The binder covers a largely hydrophobic helix, a neighboring strand and nearby loops on its target, a polysaccharide deacetylase from Bacillota. It is a 66-residue minibinder that meets this surface with its first and third helices. All structures here are computed, so every effect on binding is a prediction rather than a measurement.

Target sequence: MQDSREKKQCLIFVRNNANDTADRIEAYAKKSGMKVVETIFNTDKKAVERLRYYIERDAIICVLVRDVVDISMELNEIKAVMTLAAEHGISINAESRGYEPALISYE

Starting binder: SEEIREAIERGWERYGNDPDRMLARVEEELRRRGVSEERIRRIVRALKSQAPQLQDRIEAEAAAAQ

Predicted starting complex, target first:
Amino acid sequence: MQDSREKKQCLIFVRNNANDTADRIEAYAKKSGMKVVETIFNTDKKAVERLRYYIERDAIICVLVRDVVDISMELNEIKAVMTLAAEHGISINAESRGYEPALISYE
Amino acid sequence: SEEIREAIERGWERYGNDPDRMLARVEEELRRRGVSEERIRRIVRALKSQAPQLQDRIEAEAAAAQ
């Protein structure tokens, strides 16, 4: 049961149809004590727009992905999302890199 | 927010090949602009998670262009 203090919130973003990936990342988020506000499957361009929406609302601490290439094949789009997230203090942590640096951060 | 975004973008543009230097320069610029140390710390933490990932993509794109 969640106590009166709110858990830190995260967003999961994965490729279309990547259900196994989503399950693994969801397990990591739960083990880390985070609440997953949504798991977005990258089905079309609206998925990245939805990702940007969550970043701009500034309610999450991180975006969890398998690898940043799953956000977009276009380097400029990856860079734009990363810049927007960093502007809001939101990390993008990739399974492919062990979710480094740790989200620790909660100190 | 536009000032913070510009500082981050400028850091990537000028020092993208050297993440440690990029982080240091972004931090200096944010401090110069009067951003609080707490906010700077959060931004730098986010950039630390991103910098190696972006470097890998930049290198991959450069290799593919050959």

Each design mutates the reference, meaning the best binder so far, and is compared with it. The starting binder is the first reference.

## Design 1

Q: Binder I4, E9 and I43 rest against target E87, T83 and A86, respectively. What does I4V/E9R/I43L do?

A: It is predicted to destabilize the complex greatly and is dropped. No reliable binding arrangement emerges, so the contacts cannot identify a culprit.

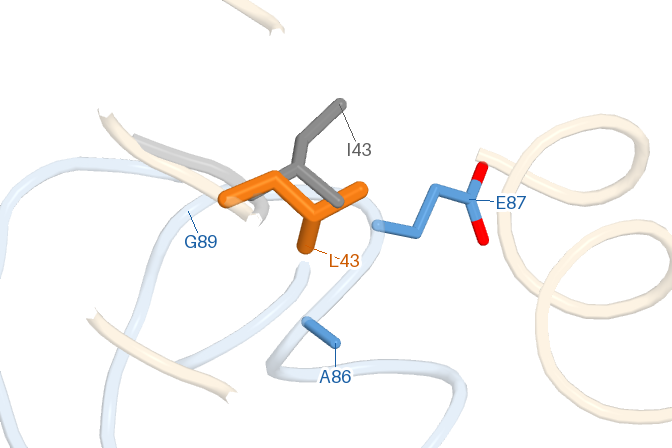
I43L, overlaid on the reference pose near target A86, E87 and G89, with the old side chain gray, the new one orange and target residues blue. Only one of the repeated predictions is pictured each time, with dashes for its possible hydrogen bonds; a bond that most other predictions lack is treated as absent in the text.

## Design 2

Q: In helix 3, A46 touches target A86, G89 and I90, K48 grazes target P101, and Q50 lies against target M82, hydrogen-bonding to its backbone. How does A46L/K48Q/Q50A fare?

A: The trio is predicted to destabilize the complex sharply and is discarded. L46 trades target I90 for S91, Q48 makes no lasting contact, and A50 keeps M82 without the hydrogen bond. Binder W12 gains a hydrogen bond to target T83, but Q53 loses its bond to the target's I92 backbone. Redistributing bulk may unseat the helix.

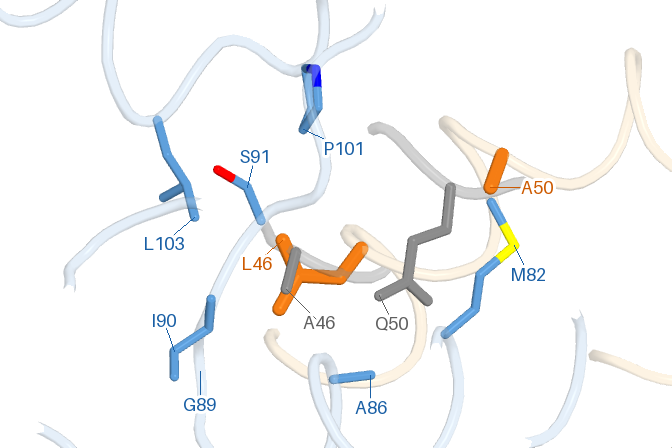
A46L and Q50A near target M82, A86, G89, I90 and S91.

## Design 3

Q: Binder S49 hydrogen-bonds to the target's I92 backbone and touches P101, while binder I58 meets target L75. What follows from S49T/I58V?

A: Predicted stability is essentially unchanged, and the reference stays. T49 loses the hydrogen bond but touches target S91 and P101, and V58 still reaches L75. Added packing may offset the lost bond.

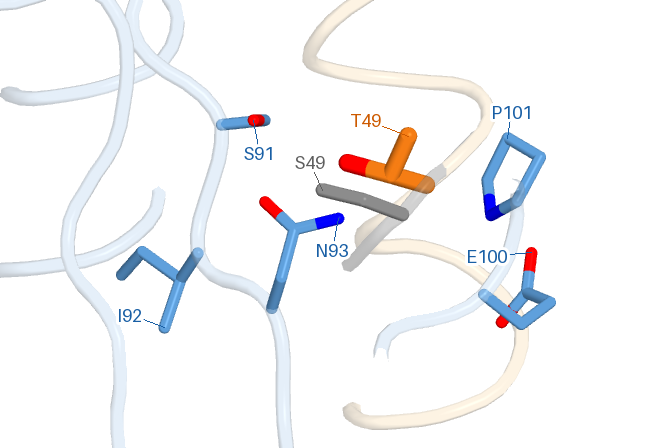
S49T beside target S91, I92 and P101.

## Design 4

Q: A24, in helix 2, has no steady contact, whereas S49 and Q50 hydrogen-bond to the target backbone at I92 and M82. What about A24S/S49H/Q50F?

A: This combination is predicted to destabilize the complex severely and is dropped. Its placement on the target is uncertain. Two adjacent rings may be too bulky so close to the target backbone.

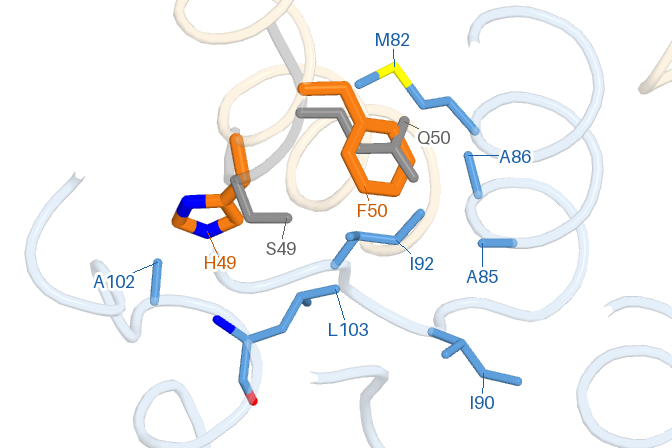
S49H and Q50F near target M82, A86, I90 and I92.

## Design 5

Q: Along helix 3, A46 meets target A86, G89 and I90, L47 meets A86, and L54 meets K79 and M82. What is the effect of A46T/L47I/L54A?

A: The design is predicted to destabilize the complex greatly, so the reference stands. No dependable pose is found. Threonine and isoleucine branch near the backbone and may fit this helix poorly, while A54 removes hydrophobic surface.

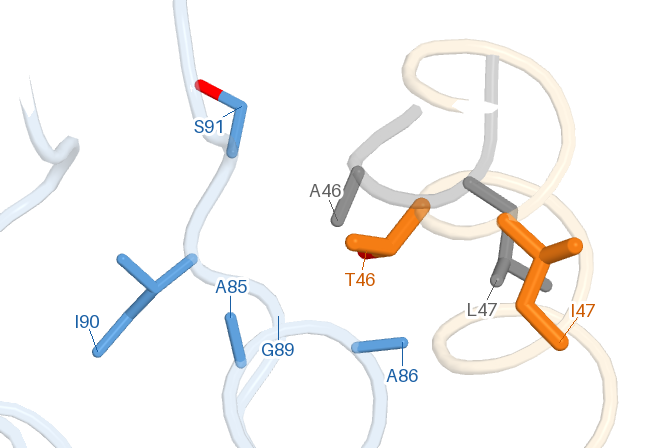
A46T and L47I near target A86, G89 and I90.

## Design 6

Q: Binder Q50 offers target M82 both packing and a backbone hydrogen bond. What does Q50L do alone?

A: It is predicted to stabilize the complex and becomes the reference. L50 touches target M82, A86 and I92, although binder A46 loses touch with A86. Leucine probably fills this nonpolar patch between helix and strand well enough to outweigh the missing hydrogen bond.

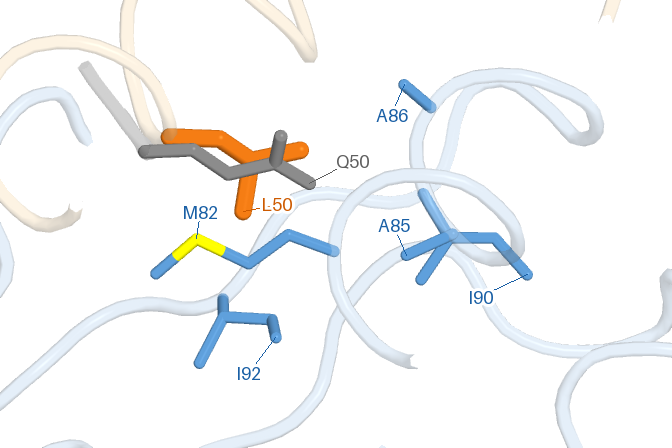
Q50L among target M82, A86 and I92.

## Design 7

Q: Binder A46 now lies against target G89 and I90, and L50 against M82, A86 and I92. How does A46Y/L50M compare?

A: The pair is predicted to destabilize the complex heavily and is set aside. The binder finds no convincing placement. Methionine remains hydrophobic, so tyrosine's bulk is the likelier problem, though the two are not separated.

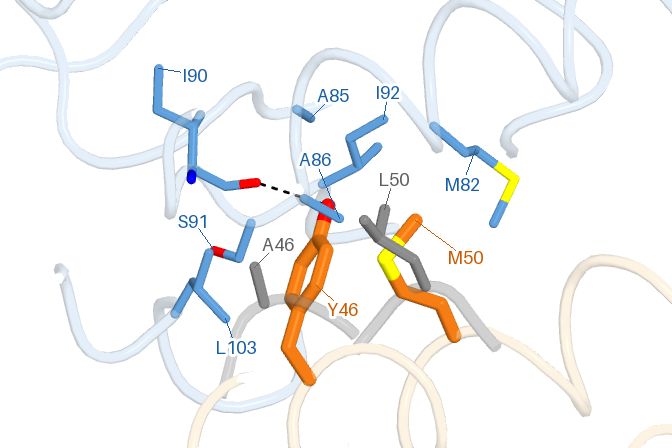
A46Y and L50M near target M82, A86, I90 and I92.

## Design 8

Q: R5, in helix 1, forms a salt bridge with target E87, A46 touches target G89 and I90, and L50 occupies the M82 patch. What comes of R5L/A46H/L50V?

A: Together they are predicted to destabilize the complex greatly, and none is kept. No trustworthy pose results. Leucine cannot form the salt bridge, histidine may crowd the target loop, and valine may underfill the patch.

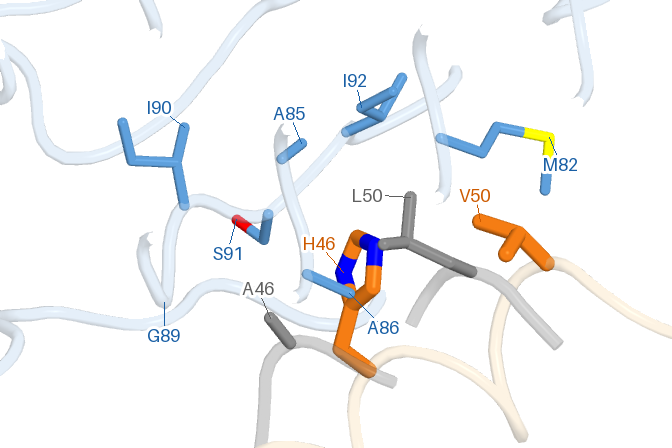
A46H and L50V near target M82, A86, G89, I90 and I92.

## Design 9

Q: Binder A46 sits against target G89 and I90, and binder P52 only brushes target R97. What happens with A46Y/P52E?

A: This is predicted to destabilize the complex sharply and is dropped, again without a reliable pose. Every enlargement at 46 has accompanied a large predicted loss, suggesting little room there, though none is tested alone.

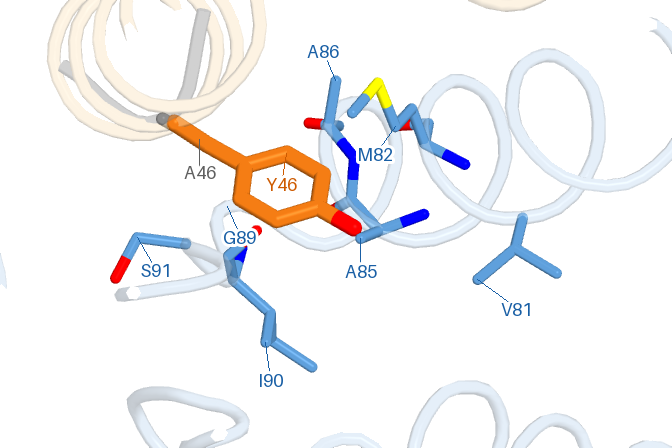
A46Y, overlaid on the reference pose near target A86, G89 and I90.

## Design 10

Q: L54, in helix 3, leans on target K79 and M82. What does L54F change?

A: Phenylalanine is predicted to stabilize the complex, and this design becomes the reference. F54 keeps both contacts and adds target L75, while binder W12 gains contact with M82. The ring plausibly covers more of the target helix's nonpolar face.

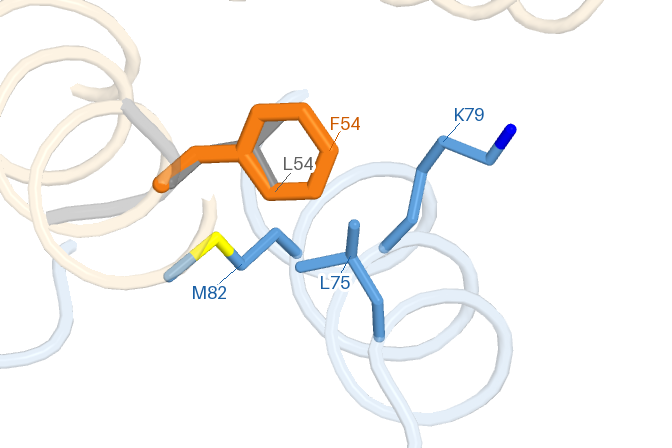
L54F against target L75, K79 and M82.

## Design 11

Q: W12, in helix 1, touches target K79 and M82 and hydrogen-bonds to T83, while L50 meets M82, A86 and I92. How does W12F/L50F perform?

A: The pair is predicted to destabilize the complex greatly and is discarded. F12 keeps the packing but cannot make the hydrogen bond. F50 adds target S91, while binder R57 loses target V68. The missing bond, a crowded patch, or both could be responsible.

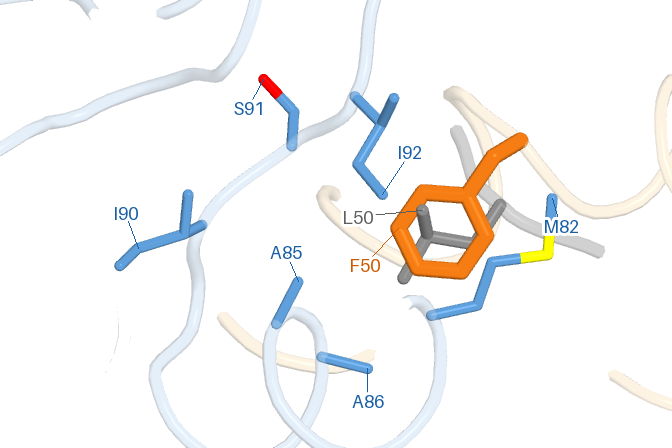
L50F near target M82, A86, S91 and I92.

## Design 12

Q: Binder E9 only skims target T83 in this reference. What does E9M do?

A: This single mutation is predicted to destabilize the complex severely and is dropped. M9 touches target K79 and T83, and binder A46 regains target A86, while S49 loses target S91. These contacts do not explain so large a loss. Removing a negative charge near K79 may contribute.

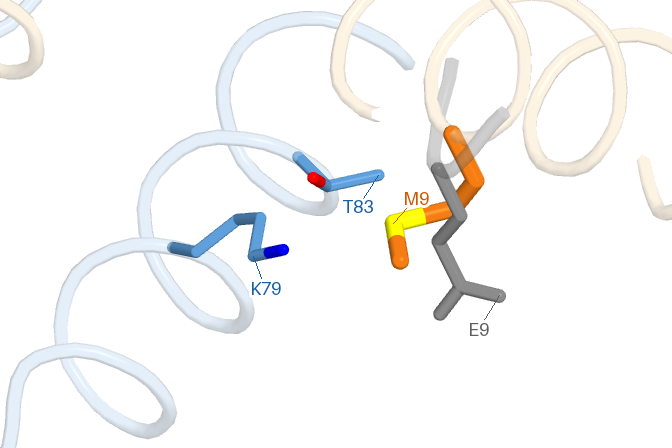
E9M beside target K79 and T83.

## Design 13

Q: In helix 1, I4 rests on target E87 and E13 hardly reaches target K79. What is the result of I4V/E13D?

A: The pair is predicted to stabilize the complex and is carried forward. V4 keeps its E87 contact, D13 forms a salt bridge with K79, and binder E9 settles against target T83. The shorter acid may position its charge better, though neither mutation is isolated.

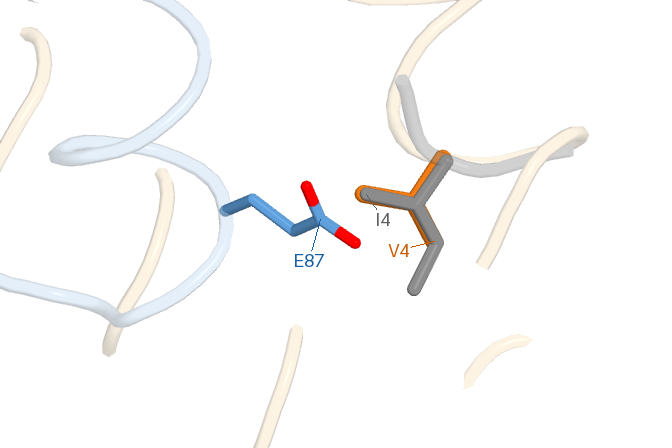
I4V beside target E87.

## Design 14

Q: Binder L50 meets target M82, A86 and I92, and F54 meets L75, K79 and M82. What if they swap, as L50F/F54L?

A: The swap is predicted to destabilize the complex heavily, so the reference holds. Both positions keep their partners and F50 adds target S91, but binder R5 loses its salt bridge to target E87, and I8 and E9 lose contacts with E87 and T83. A ring at 50 may displace helix 1, and the swap also undoes the favorable L54F.

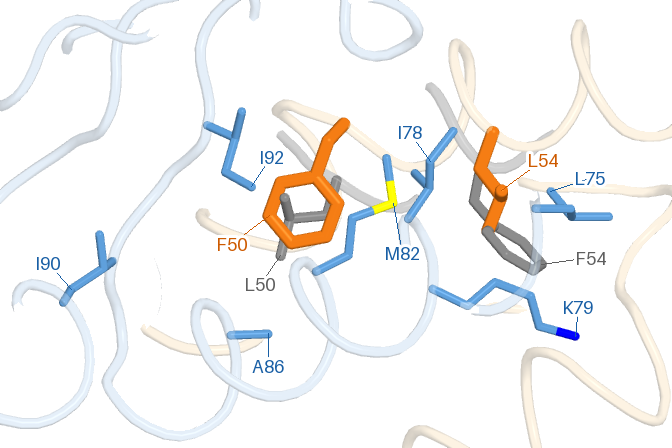
L50F and F54L near target L75, K79, M82, A86 and I92.

## Design 15

Q: Binder R5 pairs with target E87, and binder E9 touches target T83. How does R5N/E9Q fare?

A: Neutralizing both is predicted to destabilize the complex greatly, and the design is dropped. N5 merely grazes T83 and E87, while Q9 retains T83. The lost salt bridge is a likely cause, but losing the acid at 9 may also matter.

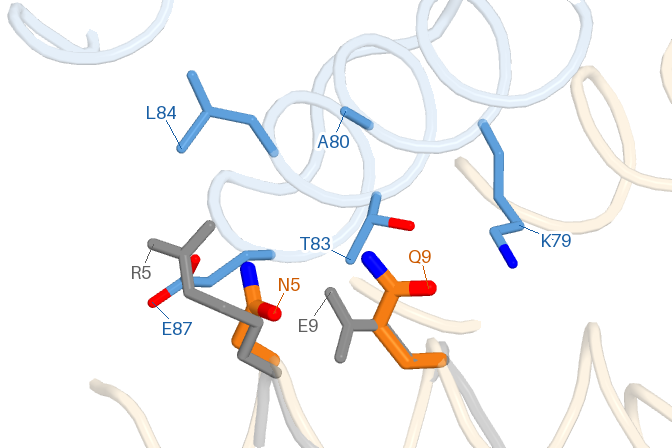
R5N and E9Q near target K79, T83 and E87.

## Design 16

Q: Binder loop residues N17 and S36 make no lasting target contact. What does N17D/S36P do?

A: It leaves predicted stability about the same and is not adopted. Neither new residue engages the target, which probably explains the indifference.

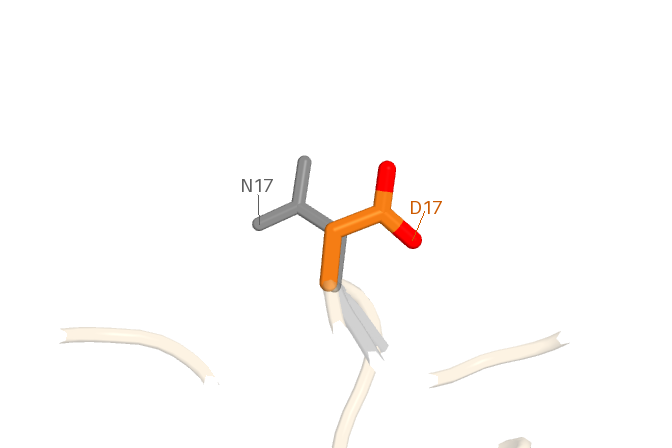
N17D, with no target residue close enough to draw.

## Design 17

Q: L23 and R25 in helix 2, and Q55 in helix 3, have no steady target partner. What follows from L23I/R25E/Q55A?

A: The trio is predicted to stabilize the complex and becomes the reference. The new residues also lack steady target contacts, so the interface does not explain the gain. An effect on the binder's own fold or charge is possible.

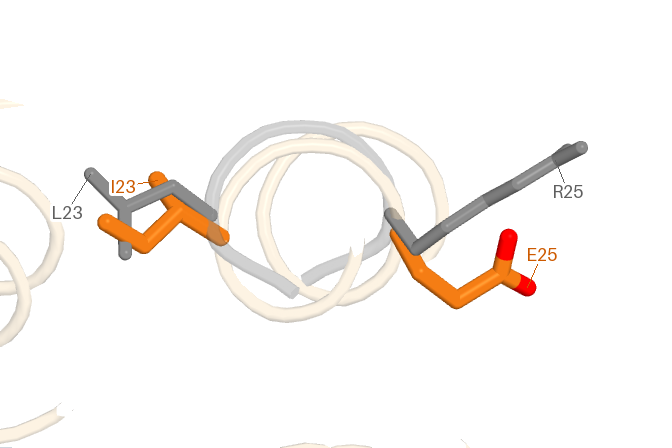
L23I and R25E, with no target residue close enough to draw.

## What the target wants

Design 17 is the best overall, carrying I4V/E13D/L23I/R25E/Q50L/L54F/Q55A. Its interface is modeled with confidence, and its complex is predicted to be far more stable than the starting one.

Final binder: SEEVREAIERGWDRYGNDPDRMIAEVEEELRRRGVSEERIRRIVRALKSLAPQFADRIEAEAAAAQ

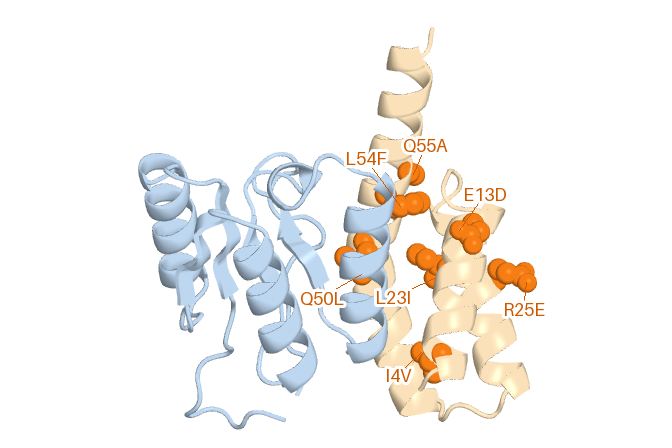
The final complex, with the target pale blue, the binder pale orange and side chains that differ from the start as orange spheres.

The predictions favor a closely fitted hydrophobic center on binder helix 3: leucine at 50 against target M82, A86 and I92, and phenylalanine at 54 over target L75, K79 and M82. Each has support from a single mutation. Alanine appears to suit position 46, beside target G89 and I90.

Around that center, they favor polar partners on helix 1: R5 for target E87, D13 for target K79, W12 hydrogen-bonding to target T83, and glutamate at 9. On helix 3, the final model also has S49 and Q53 bonding to the target's I92 backbone, and salt bridges from R42 and D56 to target D58 and R97, though these are largely untested.

The predictions argue against methionine at 9 and, from combined mutations only, against enlarging 46, placing a ring at 50, or removing the charge at 5 or the hydrogen bond at 12.